Scientist: An arginine on one of the target's loops sits beside a patch of aromatic side chains. The target is an ATPase from a Lentimicrobiaceae bacterium, and the binder is a nanobody, numbered sequentially.

Target: MFKVAITGPESTGKSTLAEKLAHHYKTDFVPEYSRTYLENFEGRYTEDDVVEIAKGQHNLILEEERKLSAKTQQVTSLLIADTEIVVCKIWVEYVFKHSNTIIDEILKQQDFDLYLLCDIDLPWTYDPLRENPNIEERKELFEIYRNTLEQMKVPFEIVSGDNEVRVNNAIKVIEKYRHE

Starting nanobody: QVQLQESGGGLVQAGGSLRLSCAASERTSSFAEVGWFRQGPGKEREFAAAIQAFFGNPYYADSVKGRFTISRDNDKNTVYLQMNSLKPDDTAVYYCAAADPSSSGGSPTESDYDYWGQGTQVTVSS

Modelled complex:
Amino acid sequence: MFKVAITGPESTGKSTLAEKLAHHYKTDFVPEYSRTYLENFEGRYTEDDVVEIAKGQHNLILEEERKLSAKTQQVTSLLIADTEIVVCKIWVEYVFKHSNTIIDEILKQQDFDLYLLCDIDLPWTYDPLRENPNIEERKELFEIYRNTLEQMKVPFEIVSGDNEVRVNNAIKVIEKYRHE
Amino acid sequence: QVQLQESGGGLVQAGGSLRLSCAASERTSSFAEVGWFRQGPGKEREFAAAIQAFFGNPYYADSVKGRFTISRDNDKNTVYLQMNSLKPDDTAVYYCAAADPSSSGGSPTESDYDYWGQGTQVTVSS
Repeated sequence: MFKVAITGPESTGKSTLAEKLAHHYKTDFVPEYSRTYLENFEGRYTEDDVVEIAKGQHNLILEEERKLSAKTQQVTSLLIADTEIVVCKIWVEYVFKHSNTIIDEILKQQDFDLYLLCDIDLPWTYDPLRENPNIEERKELFEIYRNTLEQMKVPFEIVSGDNEVRVNNAIKVIEKYRHE
Repeated sequence: QVQLQESGGGLVQAGGSLRLSCAASERTSSFAEVGWFRQGPGKEREFAAAIQAFFGNPYYADSVKGRFTISRDNDKNTVYLQMNSLKPDDTAVYYCAAADPSSSGGSPTESDYDYWGQGTQVTVSS
């Protein structure tokens, strides 16, 4: 099984890329749990809610891994995740100005073969759950994501372009790493 | 030293709209939450709306849901309150407030907020 995480700042087209890659590889993708958690959430979130989101996202990834492992056919054993625990690490540190031990421990259990870091080169798309229209803040967050992935010493590639160019570039990178 | 400055208050007729601004001396993403409280004549100050940093979910008091919209522009260190379908009962002094990181969850109260603006008067006439 080859495991790919799509990560990066909000409003960079992560979910669109995940959906199109899943279509190309004739598989499903693990959706972003924070959207489900917060969509009907009443009141404000706390640091503990970010911890619960990290646990939920991790559990969705594990469930999909078990589902794919139970299949006897191995033609396209590819797991695609729309985000993962790095988002939760950055979220807590950016907002609450300290690390969270539980999130960091969950992050150590992640074993993706490749991270695709979405570039900020797409037009901004309004998302009422993720109000981040500001280009300078998005550039700052992108650098935080890149530095975090570098410090983790995990394989990652920046995915640029729009629409089909981005999808085709992502496919090329996935196939490169799968054949190493 | 954190400073918050409200603007955009004034006189408006019932059914009208008004947009409040809150300029912060720091990036609004430096706070866990930024919000609006209001104090009507002879009333205690009450929560109206708030927005959280990073992956913010706007939160509203029941009395303003569907009529008020909170938003932020972090490049300008500013939080906005768009007030539509205004009623005479919306007449109040509107205060911008911000909370440091580590605030508790639940319904916002005055004690959850560490920094306060001076207030801006909104008057809604019949």

How do they meet?

Colleague: Every structure and outcome here is a computed prediction of the interface, not a measurement. That arginine, target R44, forms salt bridges with binder E33 and D112. In CDR2, binder F54 lies against target I90, W91, Y94, V95 and L141, and binder F55 against S34, L38 and W91.

Scientist: What does S104->N in CDR3 do?

Colleague: Predicted binding is essentially unchanged. Serine only grazes target R44 and T46. Asparagine hydrogen-bonds to R44 through its backbone, while binder R72 loses a salt bridge to target E137. The starting design remains the parent sequence.

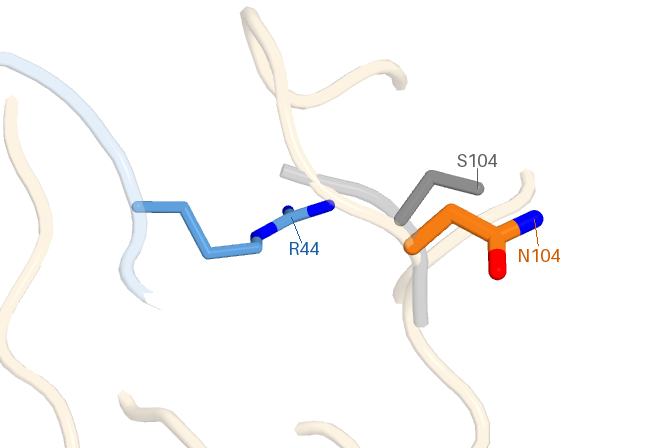
S104->N near target R44, with the old side chain gray, the new one orange and target residues blue. These views use one predicted model apiece and draw its polar contacts as dashes; the discussion ignores those that don't recur across predictions.

Scientist: And E33->D/S107->D, in CDR1 and CDR3?

Colleague: The predicted effect is neutral, so neither is kept. The shorter acid at binder position 33 still pairs with target R44, and position 107 makes no lasting contact either way.

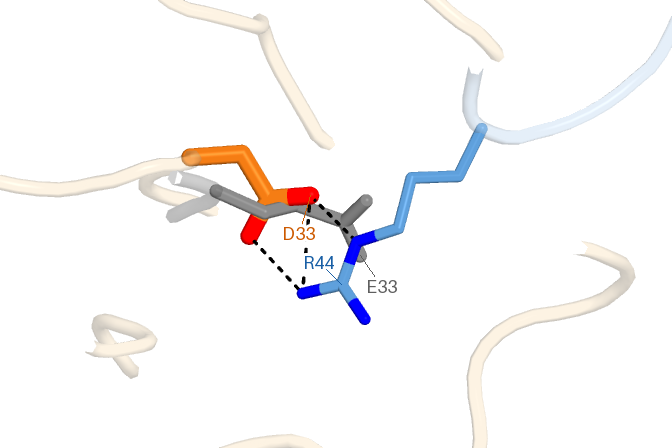
E33->D beside target R44.

Scientist: What about E33->W/S107->E?

Colleague: It underperforms badly in silico, and the nanobody cannot be placed reliably. Tryptophan removes the acid that pairs with target R44, a plausible cause, though the changes are not separated.

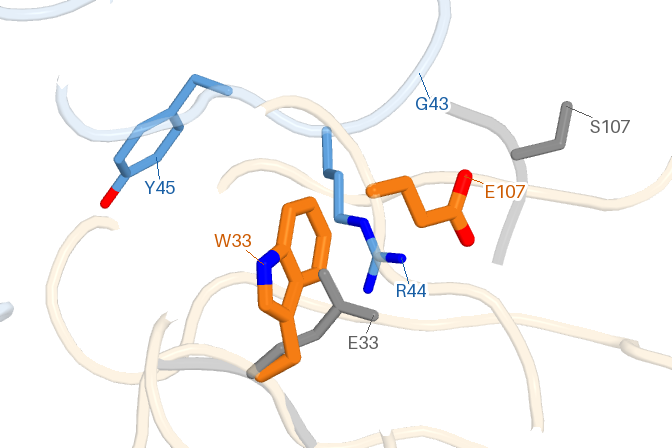
E33->W/S107->E overlaid on the parent sequence's pose, with target G43, R44 and Y45.

Scientist: How does P101->K in CDR3 fare?

Colleague: It is predicted to strengthen binding and becomes the parent sequence. Proline rests on target F96, whereas lysine lies along K97. Binder A32 gains target V95, and binder N57 gains G43 and Y45, while binder R27 loses its salt bridge to E140. Lysine against lysine offers no charge attraction, so longer reach or a freer backbone may be responsible.

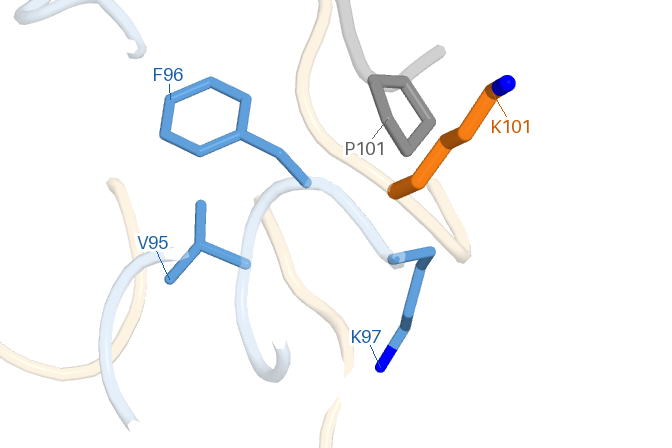
P101->K with target V95, F96 and K97.

Scientist: And Y113->R, further along CDR3?

Colleague: Predicted binding holds level, and the change is dropped. Tyrosine hardly meets target R44, and arginine brings a like charge close to it. A new hydrogen bond from binder S103 to R44 may offset that.

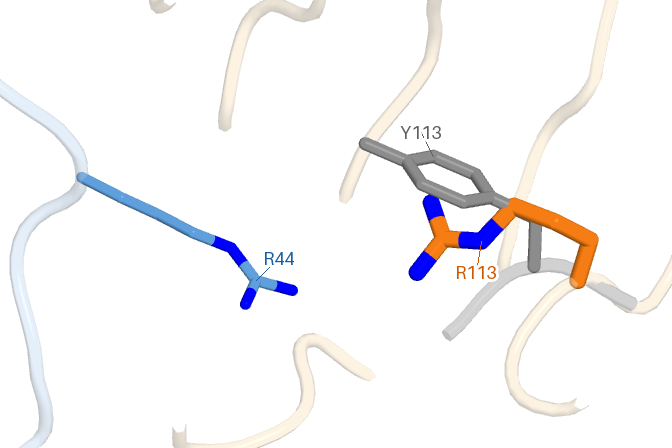
Y113->R near target R44.

Scientist: What happens with F54->Y/G105->R, in CDR2 and CDR3?

Colleague: The predicted effect is negative. Tyrosine hydrogen-bonds to target Y145 and touches V95, but gives up phenylalanine's contacts with V87 and I90. Binder R105 rests on target T46 and forms a salt bridge with D49. The hydroxyl may suit the hydrophobic pocket poorly, but either change could be responsible.

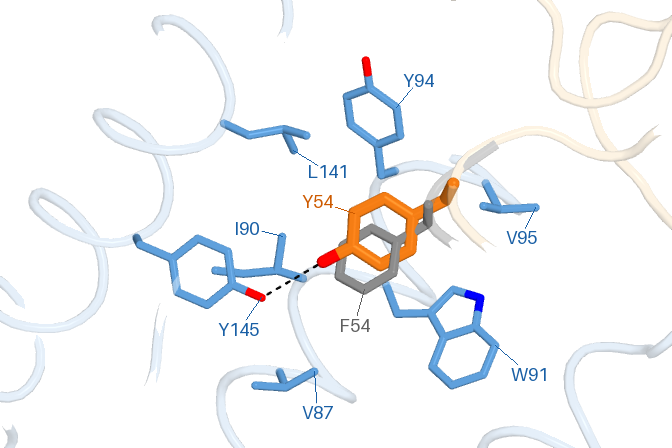
F54->Y among target V87, I90, W91, Y94, V95, L141 and Y145.

Scientist: And S29->G/E33->I in CDR1?

Colleague: Predicted binding is far weaker, with no dependable placement. Binder S29 only brushes target E140, so losing E33's salt bridge to R44 seems the likelier cause, although glycine could also loosen the loop.

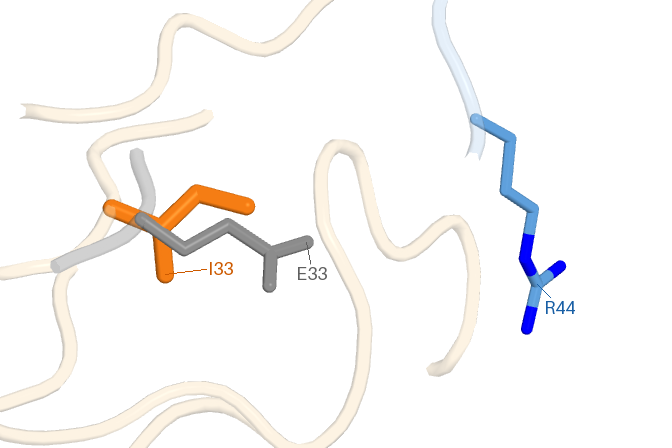
E33->I beside target R44.

Scientist: What does F54->N do?

Colleague: It is predicted to weaken binding sharply. Phenylalanine spans target V87, I90, W91, Y94 and L141, while asparagine keeps only W91. A small polar amide probably leaves the pocket underfilled.

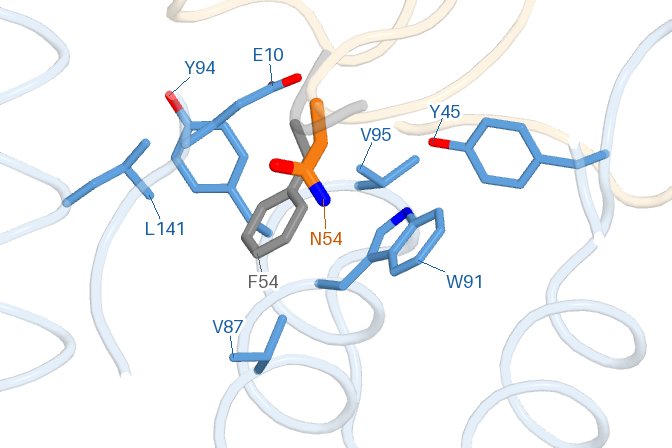
F54->N with target E10, Y45, V87, W91, Y94, V95 and L141.

Scientist: How about G105->D?

Colleague: It ties in silico and is not carried forward. Glycine skims target R44 and T46. Aspartate hydrogen-bonds to R44 through its backbone, without a salt bridge. Binder Y59 also gains a bond to R44, but binder G106 loses one.

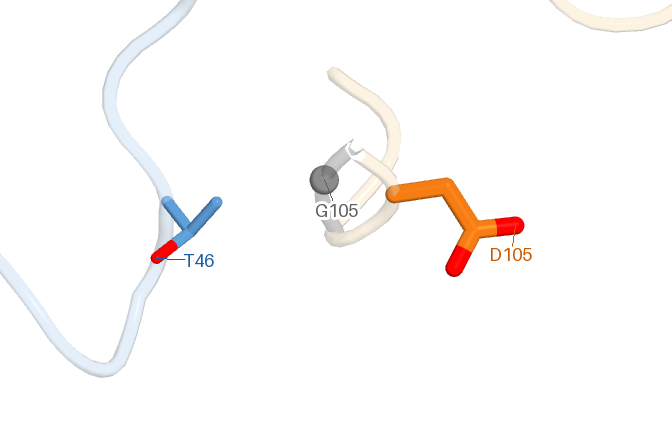
G105->D near target T46.

Scientist: And I51->K in CDR2?

Colleague: The predicted effect is negligible, and the parent sequence stands. Neither side chain keeps steady contact with the target, and lost contacts at binder F55 and N57 carry no evident cost.

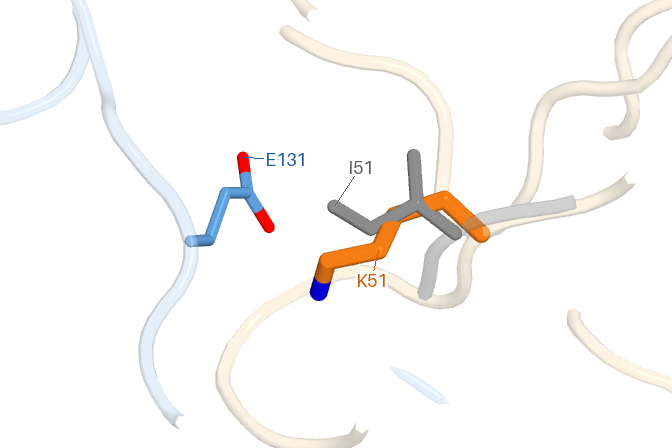
I51->K shown with target E131.

Scientist: What about E33->Y?

Colleague: The predicted effect is strongly negative, and the complex has no trustworthy arrangement. Here the change at binder position 33 is isolated. Tyrosine cannot form a salt bridge with target R44, and its bulk may add to the problem. Of the replacements tried, only aspartate is tolerated.

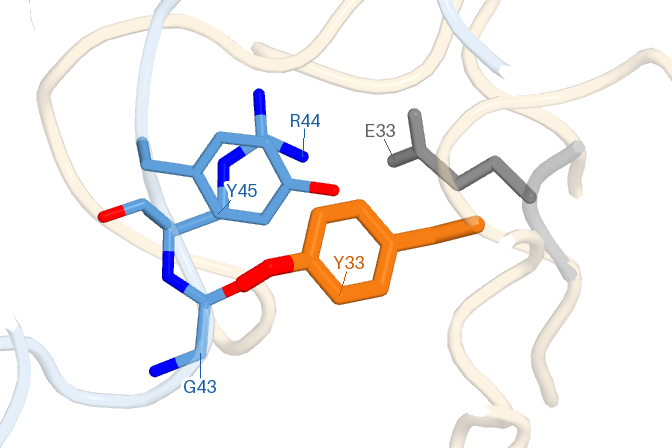
E33->Y with target G43, R44 and Y45.

Scientist: And F54->P?

Colleague: Predicted binding is much weaker. Proline touches only target V95, abandoning phenylalanine's pocket contacts. It probably lacks the reach and may distort CDR2, where binder F55 also loses target S34.

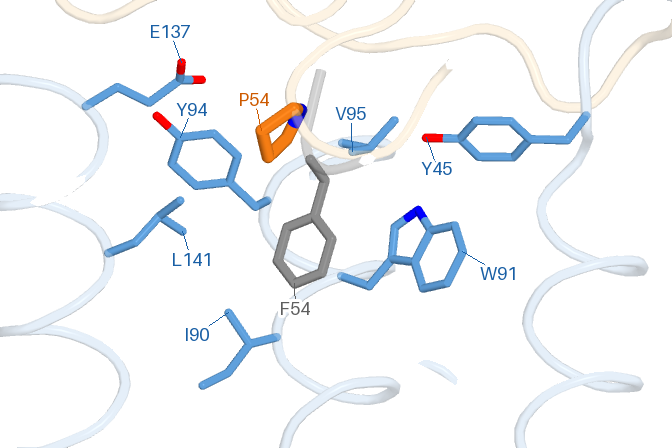
F54->P with target Y45, I90, W91, Y94, V95, E137 and L141.

Scientist: How does S30->H/D112->Q, in CDR1 and CDR3, compare?

Colleague: It underperforms in silico. Binder S30 hydrogen-bonds to target E137, whereas histidine only grazes K97. Neutral glutamine at binder position 112 forfeits the salt bridge to R44. Either loss could explain the result.

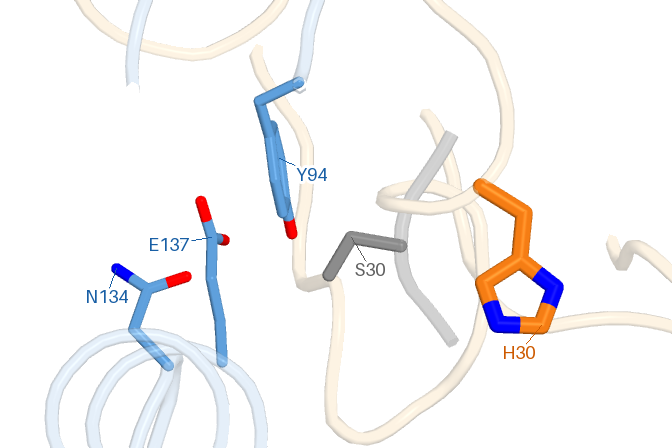
S30->H with target Y94, N134 and E137.

Scientist: What does S104->N do with K101 present?

Colleague: Predicted binding is stronger, and this variant becomes the parent sequence. Serine sits loosely by target T46, E47 and F96. Asparagine hydrogen-bonds to the E47 backbone and leans on F96, which binder K101 now contacts too. The same change is neutral alongside P101, suggesting that position 101 influences where this loop settles.

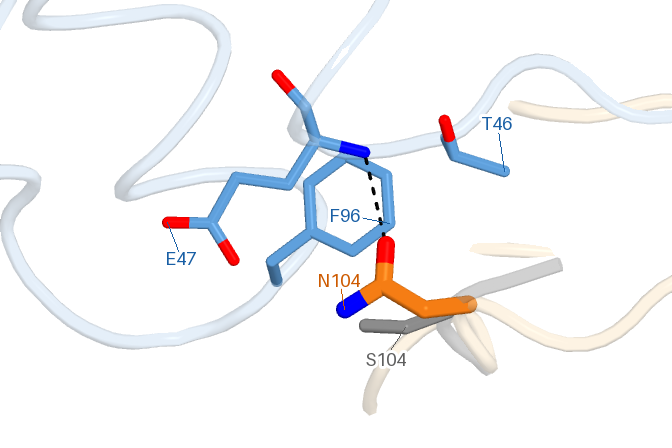
S104->N with target T46, E47 and F96.

Scientist: And K101->E?

Colleague: Predicted binding stays about the same, so lysine remains. Both side chains lie against target F96 and K97. Reversing the charge matters little, which suggests that their shared length and flexibility count for more.

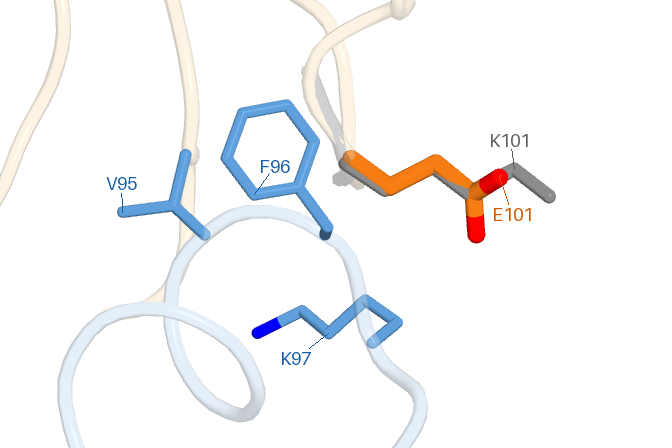
K101->E with target V95, F96 and K97.

Scientist: What about N57->H/G105->S, in CDR2 and CDR3?

Colleague: It outperforms the parent sequence in silico, and both changes are kept. Binder N57 hydrogen-bonds to the backbone of target L38. Histidine bonds to the G43 backbone instead and nestles against F41 and Y45, as suits a polar ring. Binder S105 adds a backbone hydrogen bond to R44, though binder P108 loses contact there. Neither change can be credited alone.

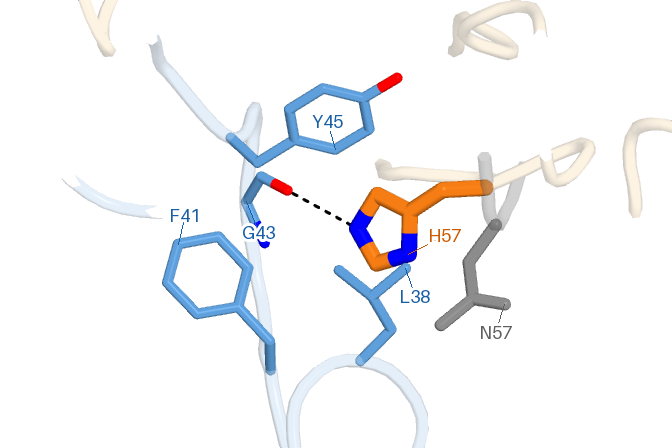
N57->H with target L38, F41, G43 and Y45.

Scientist: Which design comes out best?

Colleague: That variant, carrying N57->H/P101->K/S104->N/G105->S. Its predicted binding is far stronger than the starting design's, and its interface is modelled with confidence.

Final nanobody: QVQLQESGGGLVQAGGSLRLSCAASERTSSFAEVGWFRQGPGKEREFAAAIQAFFGHPYYADSVKGRFTISRDNDKNTVYLQMNSLKPDDTAVYYCAAADKSSNSGSPTESDYDYWGQGTQVTVSS

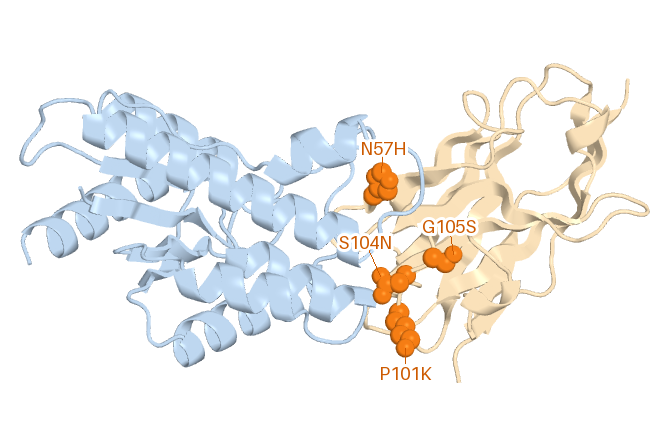
The final complex, with the target pale blue, the binder pale orange and side chains that differ from the start as orange spheres.

Scientist: So what does this target want from a binder?

Colleague: The predictions favor phenylalanine at binder position 54, filling the pocket around target W91, and an acid at 33 paired with target R44. Binder F55, S30 and D112 look worth retaining, though none is changed in isolation. Around that core, they favor a long, flexible side chain of either charge at 101 and, with K101 present, asparagine at 104 facing target E47 and F96. Histidine at 57, against target F41 and Y45, is favored together with serine at 105. They argue against asparagine or proline at 54 and bulky uncharged residues at 33, while extra charges at 51, 105 or 113 bring no predicted gain.